User: How can an antibody grip a patch of prolines, nonpolar side chains and exposed backbone, with few charges to pair with? The target is a thioredoxin from unclassified archaea.

Target sequence: MADVNDDNFKEEVTEKSEEMPVLVDFWAPWCPPCLMLAPVLEEAVEEFKNKLLLIKANTNECRITSNEYKVSAIPNVKLFKNGKVISEFLGFKTKEQIIKWLKEKL

Starting antibody Fv: VH: EVQLVESGGGLVQPGGSLRLSCAASGFTADYSYDHWVRQAPGKGLEWVASIIPDFGLTSYADSVKGRFTISADTSKNTAYLQMNSLRAEDTAVYYCARNDFDSLVLSPDDNGAYLEYWGQGTLVTVSS VL: DIQMTQSPSSLSASVGDRVTITCRASQSIDVPVAWYQQKPGKAPKLLIYSFSKLYSGVPSRFSGSRSGTDFTLTISSLQPEDFATYYCQQHLYGRITFGQGTKVEIK

Predicted structure:
């Protein structure tokens, strides 16, 4: 699973989202709800095979980026397409909720 | 008033088993993060295991993985530590500890697992 | 796992002294650190969380700070009730690590 930081976020997320949708999980390793969400999110994304890229952004290593995208609370999952955030959610969601959300937005 | 009370400690032979309980009372938070921390005689604190009961998210220290199982019964506000294949080096006072959270959304700048509440400890002695 | 190396392992001090205890994390990742006080025969008590935040009811002579991977607990003017053992603690990836402890003794 690829992690990004402030130095490579543009290349790995914004630019890659011009080619394929990029789902970004803004999280921190000390955040219990973030830890609960991670495996659920991985399972949900597997339903989409190779049509969606999942990337993790540790907010402690992505402080400039987190401020730019107004990440004031975590976990915050943002869906990038064509260089922009087209949808997002805050907090824990079940696999079924995430799949439904992704189907509606993709 | 919030309270954590451990029970189930005692003397056990090597290879034996023991089950510890941590009964919680007076807590009003929606979610808890429950921990077991042990302290061998004259030694420092050693984390053993943690659970988020509502989600079954568990983690274990390498020294106990495969031998100990943490669990919880949210209807009884009680966490458990099942200790199997006990060894002399497992001799310690076992504390339960807990931190609470009301939301599944945390601030990026001000969060972590800090052990806000502690029980008084229960002694486990593994000796022939 | 992240190791928390605490120093010194013990120190002797007089009432009124300024006392400084340091924990160093083995990795340069930014982690919340908590500090605990433990007296003989008692459970630990939380003093400081999230680097520098004072827990409710803890005297203002206690403070915490961070510089890179070094985390510091300071007692600005040691009192008789502060003779105890102090531990730092971190939490990452569902795993908790304590420093080995610092015993503060009366000189």
């Amino acid at each position: 699973m690829a992690d990004v930081n402030d130095d490579n976020f543009k290349e790995e997320v914004t630019e890659k989202s011009e080619e394929m949708p990029v789902l970004v999980d803004f999280w921190a390793p000390w955040c219990p709800p973030c830890l609960m969400l991670a495996p659920v999110l991985e399972e949900a994304v597997e339903e989409f095979k190779n049509k969606l890229l999942l990337i993790k952004a540790n907010t402690n290593e992505c402080r400039i980026t987190s401020n730019e995208y107004k990440v004031s609370a975590i976990p915050n999952v943002k869906l990038f397409k064509n260089g922009k955030v087209i949808s997002e959610f805050l907090g824990f969601k079940t696999k079924e909720q995430i799949i439904k959300w992704l189907k509606e937005k993709l | 008033e919030v309270q954590l009370v451990e029970s189930g400690g005692g003397l056990v032979q090597p290879g034996g088993s023991l089950r510890l309980s941590c009964a919680a009372s007076g807590f009003t938070a929606d979610y808890s993060y429950d921990h077991w921390v042990r302290q061998a005689p004259g030694k420092g604190l050693e984390w053993v295991a943690s659970i988020i009961p509502d989600f079954g998210l568990t983690s274990y220290a390498d020294s106990v993985k495969g031998r100990f199982t943490i669990s919880a019964d949210t209807s009884k506000n009680t966490a458990y530590l099942q200790m199997n294949s006990l060894r002399a080096e497992d001799t310690a006072v076992y504390y339960c500890a807990r931190n609470d959270f009301d939301s599944l959304v945390l601030s990026p700048d001000d969060n972590g697992a800090y052990l806000e509440y502690w029980g008084q400890g229960t002694l486990v002695t593994v000796s022939s | 796992d992240i190791q928390m190396t605490q120093s010194p392992s013990s120190l002797s001090a007089s009432v009124g002294d300024r006392v400084t205890i340091t924990c160093r994390a083995s990795q340069s990742i930014d982690v919340p650190v908590a500090w605990y006080q433990q007296k003989p025969g008692k459970a630990p008590k939380l003093l400081i969380y999230s680097f520098s935040k004072l827990y409710s009811g803890v005297p203002s002579r206690f403070s915490g700070s961070r510089s890179g991977t070094d985390f510091t607990l300071t007692i600005s003017s040691l009192q008789p009730e502060d003779f105890a053992t102090y531990y730092c603690q971190q939490h990452l990836y569902g795993r908790i690590t304590f420093g080995q402890g610092t015993k503060v003794e009366i000189k």

Advisor: Such a surface calls for matching its shape while satisfying buried polar groups. All structures and shifts in binding here are computed, not measured. Numbering is sequential along each chain; H: and L: mark the antibody's heavy and light chains, and unprefixed residues are the target's.

User: What do H:Y33H, H:F101H and H:P108E do in the first round?

Advisor: They are predicted to weaken binding. Originally H:Y33 rests on P32 and H:P108 on S72, while H:F101 has no steady partner. The variant cannot be placed reliably, so a penalty for burying glutamate is only a guess. The starting design remains the incumbent, the best so far.

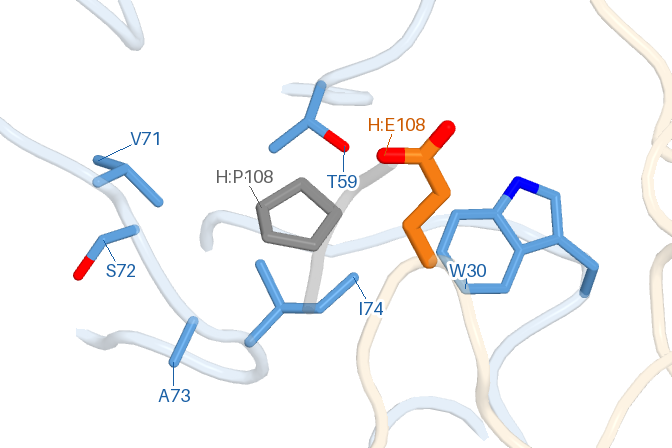
H:P108E overlaid on the earlier pose near W30, S72 and I74, with the old side chain gray, the new orange and target residues blue. Each close-up shows one of several predicted models, with close polar atoms joined by dashes; the text goes by what most predictions agree on, which may be fewer bonds.

User: And H:P108I with H:N111L?

Advisor: This pair is predicted to diminish binding. The old residues touch S72 and W30, respectively. Both replacements are greasier, but their placement is too uncertain to explain the loss.

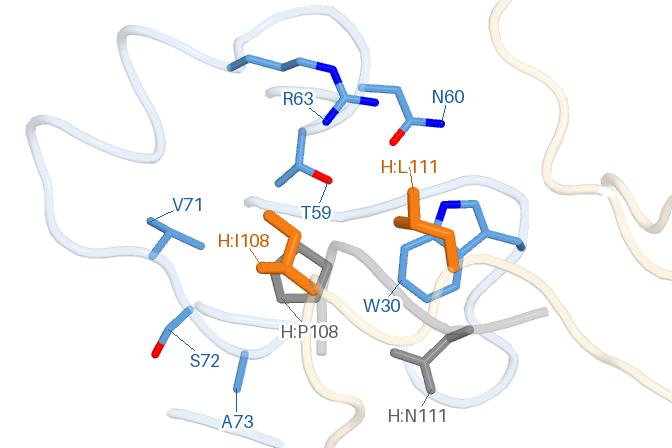
H:P108I and H:N111L near W30, T59 and S72.

User: What about H:N111F, L:P32V and L:L92F?

Advisor: They are predicted to weaken binding greatly. H:N111 and L:P32 originally meet W30, and L:L92 meets P29. Added bulk may crowd that loop, though no dependable pose shows it.

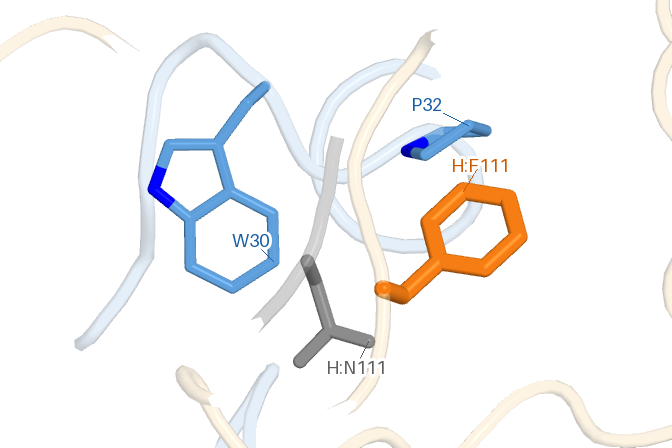
H:N111F beside W30 and P32.

User: How about L:L92F with H:L104M?

Advisor: Binding is predicted to diminish. L:F92 still meets P29, but H:M104 trades leucine's contacts with P33 and F92 for G91, probably a poorer nonpolar partner.

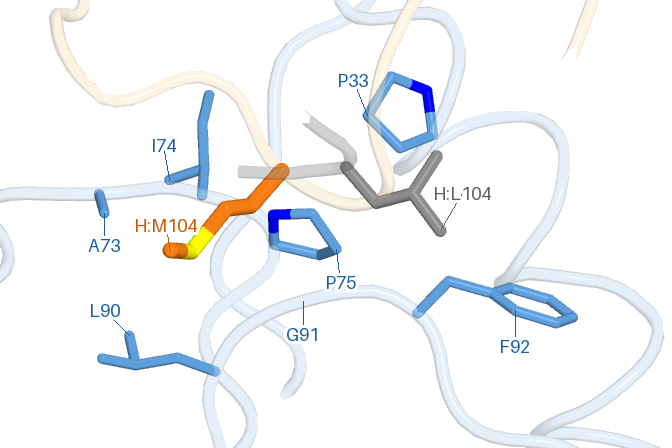
H:L104M near P33, G91 and F92.

User: What comes of H:L57I and H:L106Q?

Advisor: Predicted binding is about unchanged. H:I57 shifts from L35 to M36. H:Q106 touches A73, giving up C31, P33 and a backbone hydrogen bond to I74. H:L104 and H:V105 also lose contacts, but H:Y31 gains M36 and H:F101 gains P33 and M36, perhaps compensating.

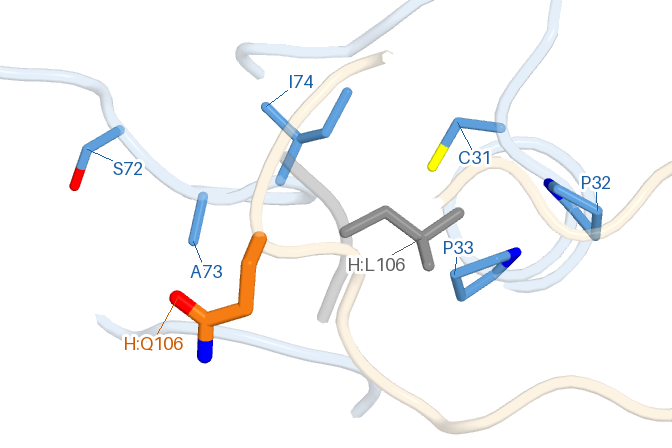
H:L106Q near C31, P33, A73 and I74.

User: And H:L106Y with H:P108L?

Advisor: They are predicted to leave binding roughly level, so the starting design stays. H:Y106 keeps leucine's contacts and adds W30 and P32. H:L108 reaches beyond S72 to W30, T59 and I74, and bonds to the S72 backbone. Why the wider contact brings no gain is unclear.

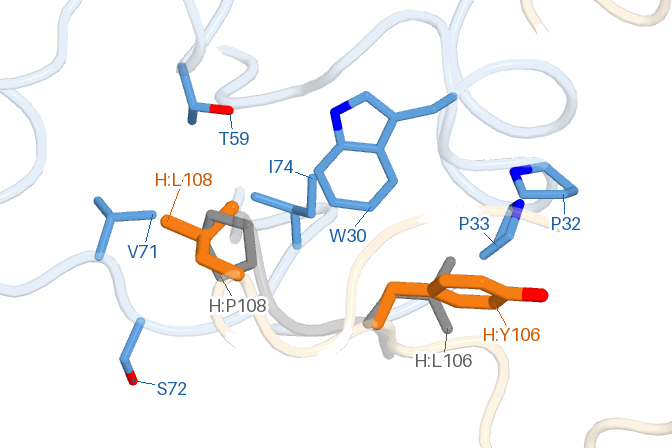
H:L106Y and H:P108L among W30, P32, S72 and I74.

User: What do H:L57S and L:H91Y do?

Advisor: They are predicted to boost binding greatly, and both enter the incumbent. Where histidine meets only W30, L:Y91 spans W30, P32 and L35, and L:V31 now meets W30 too. H:S57 gives up L35 and only grazes M36, while H:L104 loses P33. The larger ring plausibly covers this nonpolar patch better, though neither change is tested alone.

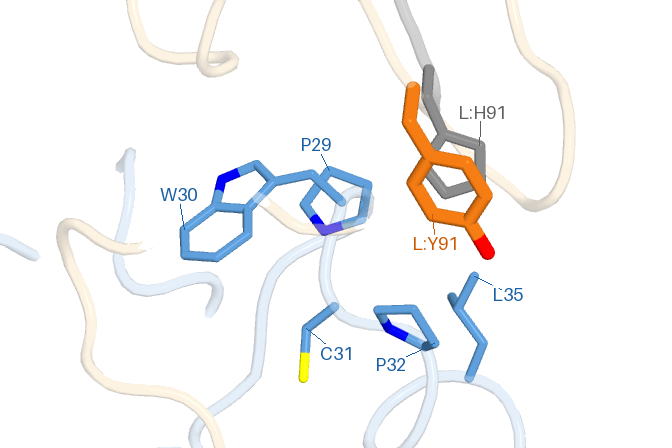
L:H91Y beside W30, P32 and L35.

User: How do H:L106M and H:N111P fare?

Advisor: Binding is predicted to strengthen, and both are kept. In the incumbent, H:L106 only brushes A73; H:M106 lies against C31 and P33 and restores the backbone bond to I74. H:P111 meets W30 where asparagine now has no steady contact, and H:L104 regains P33. Flexible methionine may fit closely while proline steadies the loop.

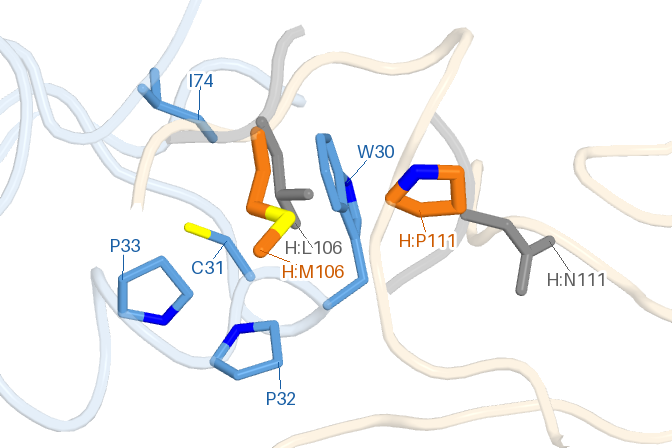
H:L106M and H:N111P near W30, C31, P33 and I74.

User: What about H:Y33V, H:F55I and H:M106W?

Advisor: These are predicted to diminish binding sharply. H:V33 retains P32, H:I55 retains M36 and F92, and H:W106 adds W30 and P32, but H:P108 loses its contact with W30. Tryptophan may crowd its neighbor, or the two smaller side chains may cover less than the rings they replace.

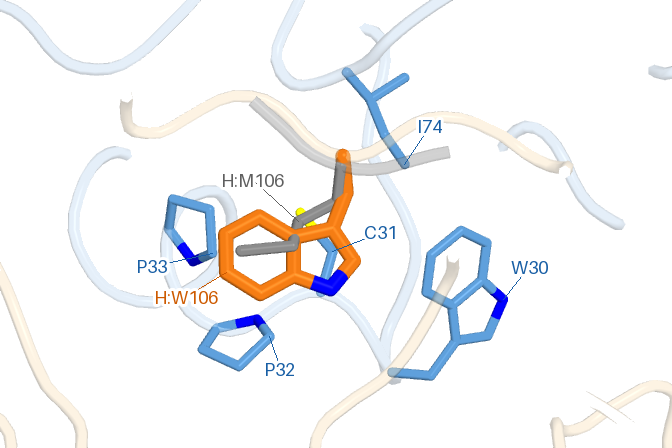
H:M106W among W30, C31, P32 and P33.

User: And H:L104K, H:M106F and L:Y93I?

Advisor: Binding is predicted to weaken greatly. H:K104 exchanges packing against P33 and F92 for a backbone bond to G91. H:F106 loses C31 and L:I93 loses W27, although both keep their backbone bonds and H:V105 gains A73. Lysine's charge may suit this nonpolar spot poorly.

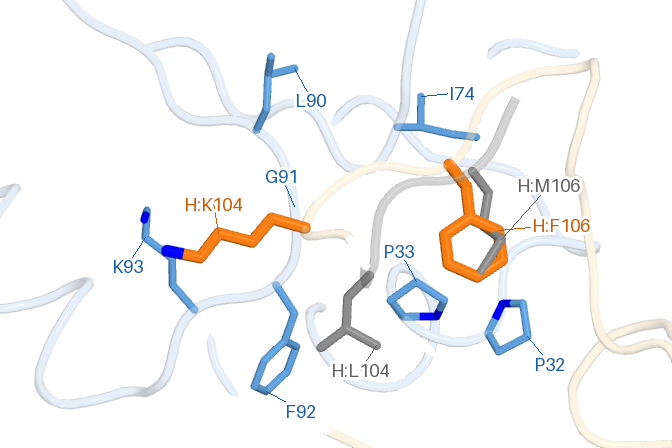
H:M106F and H:L104K near P33, I74, G91 and F92.

User: What follows from H:Y33R, L:I29L and L:D30M?

Advisor: The trio is predicted to weaken binding severely. In the incumbent, H:Y33 covers P32, L:I29 grazes N60, and L:D30 has a backbone hydrogen bond to N60 and a salt bridge with R63. Methionine cannot form that bridge, but with no trustworthy pose the cause stays open.

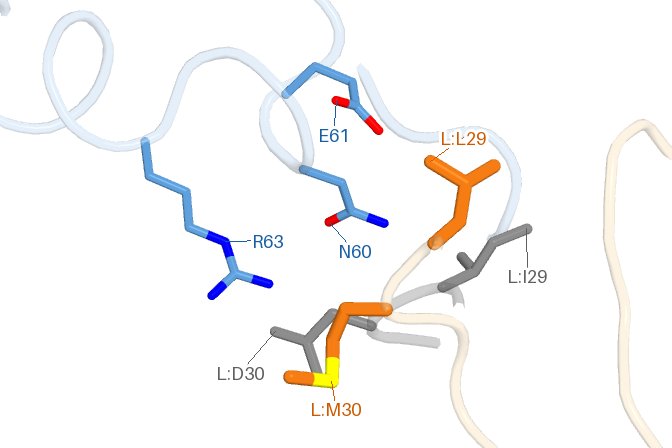
L:D30M and L:I29L near N60, E61 and R63.

User: How about H:S107Y with L:Y91F?

Advisor: They are predicted to diminish binding greatly. L:F91 keeps all of tyrosine's partners. H:Y107 meets A73 instead of skimming W30 and S72, and H:P108 loses W30. Either the missing hydroxyl or a displaced heavy-chain loop could be responsible.

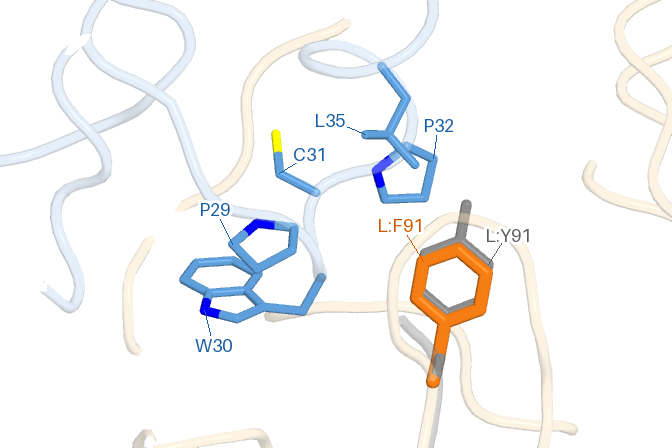
L:Y91F beside W30, P32 and L35.

User: What do H:V105W, H:P108L and L:Y93N do?

Advisor: Together they are predicted to boost binding, and all join the incumbent. H:W105 adds A73 to L90. H:L108 extends from W30 to V71, S72 and I74, bonding to the S72 backbone. L:N93 gives up packing against W27 and P29 but keeps its backbone bond to P29.

Elsewhere, H:M106 gains W30 and P32, H:L104 loses P33 but bonds to the F92 backbone, and H:S57 leaves M36. Broader nonpolar cover and backbone pairing probably outweigh the losses, though H:P108L brings no gain in its earlier round with H:L106Y.

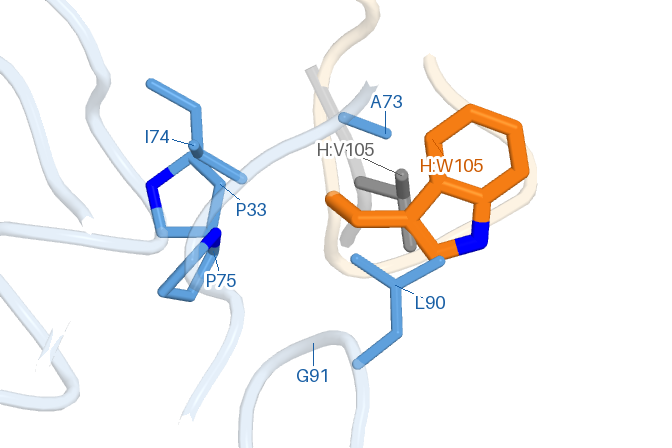
H:V105W near A73, P75 and L90.

User: And H:L104F with L:N93H?

Advisor: The pair is predicted to weaken binding. H:F104 keeps both the packing and the backbone bond with F92, while L:H93 recovers packing against W27 and P29. These contacts do not explain the decline.

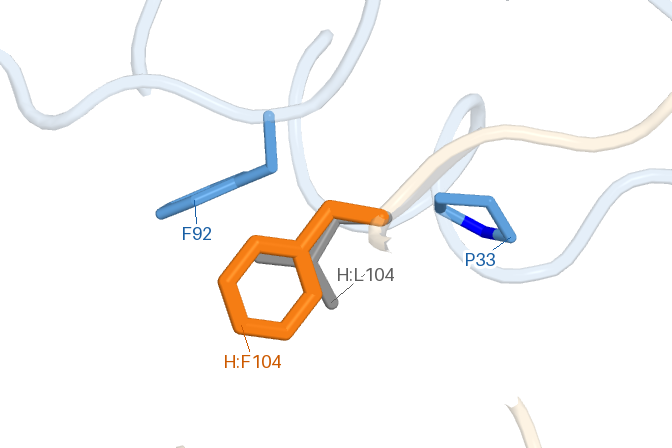
H:L104F beside P33 and F92.

User: What about H:G112N, H:A113H and L:Y91G?

Advisor: Binding is predicted to diminish steeply. L:G91 merely skims P29 and W30, leaving tyrosine's patch largely uncovered, a likely cost. H:H113 loses alanine's hold on P32 and brushes W30, while H:N112, like glycine, makes only glancing contact. H:I52 does gain P32.

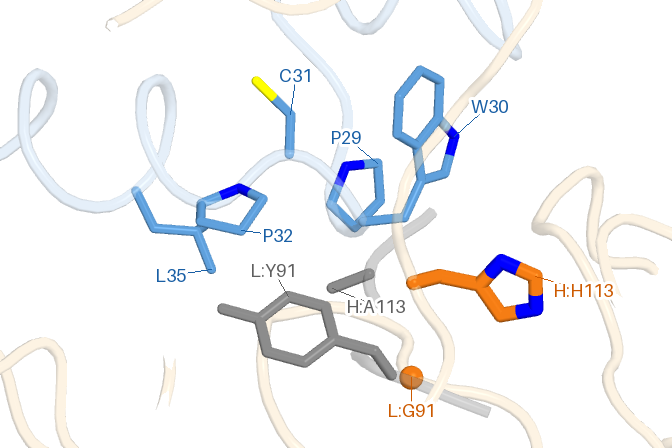
L:Y91G and H:A113H near W30, P32 and L35.

User: How do H:L104E and L:D30H fare?

Advisor: They are predicted to diminish binding. H:E104 keeps its F92 contacts and adds G91, but brings charge to a nonpolar surface. L:H30 touches N60 and R63 without aspartate's hydrogen bond or salt bridge. Either change could account for the loss.

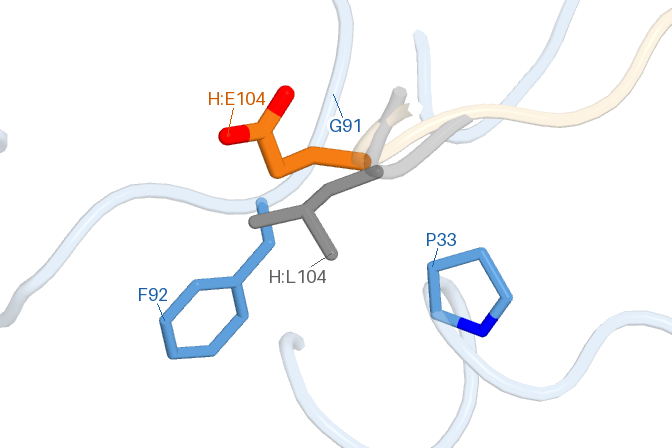
H:L104E near P33, G91 and F92.

User: And L:D30T with L:Y91H?

Advisor: These changes are predicted to weaken binding greatly. L:T30 loses the salt bridge and hydrogen bond, only grazing W30 and N60. L:H91 holds P32 but loses W30 and L35, so a polar anchor and a nonpolar one seem to go together.

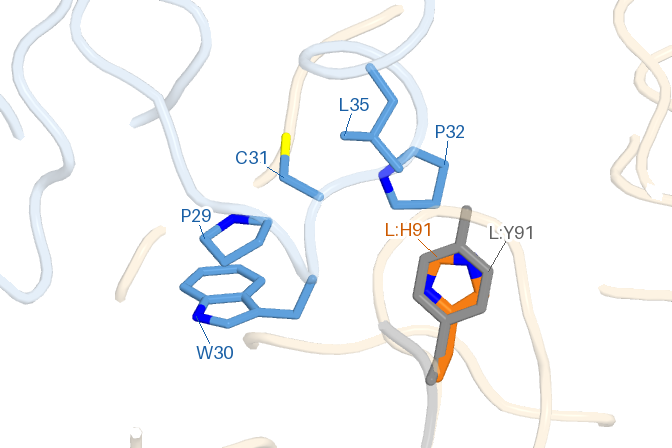
L:Y91H beside W30, P32 and L35.

User: Which design comes out best, and what does this target want?

Advisor: The best carries H:L57S, H:V105W, H:L106M, H:P108L, H:N111P, L:H91Y and L:Y93N. Together these are predicted to strengthen binding greatly over the start, with a confidently modelled interface.

Final design: VH: EVQLVESGGGLVQPGGSLRLSCAASGFTADYSYDHWVRQAPGKGLEWVASIIPDFGSTSYADSVKGRFTISADTSKNTAYLQMNSLRAEDTAVYYCARNDFDSLWMSLDDPGAYLEYWGQGTLVTVSS VL: DIQMTQSPSSLSASVGDRVTITCRASQSIDVPVAWYQQKPGKAPKLLIYSFSKLYSGVPSRFSGSRSGTDFTLTISSLQPEDFATYYCQQYLNGRITFGQGTKVEIK

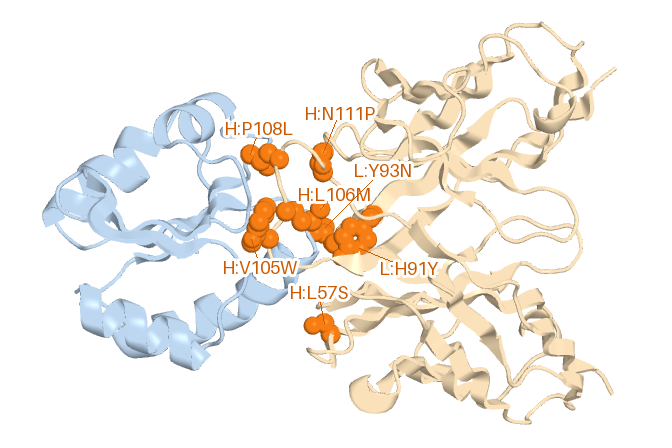
The final complex, with the target pale blue, the binder pale orange and side chains that differ from the start as orange spheres.

The predictions favor nonpolar cover from W30 to M36: tyrosine at H:33 and L:91, phenylalanine at H:55, flexible methionine at H:106, and compact H:P111 and H:A113. Alongside, they favor H:L104 against F92, H:W105 across A73 and L90, and H:L108 between W30 and I74. Backbone bonds to P29, S72, I74 and F92 supply polar pairing, as does L:D30 with N60 and R63.

Since changes always come in groups, each preference is an inference. The predictions argue against charge at H:104, losing the acid at L:30, replacing H:Y33 or L:Y91, and assuming that a bigger ring at H:106 helps because it touches more.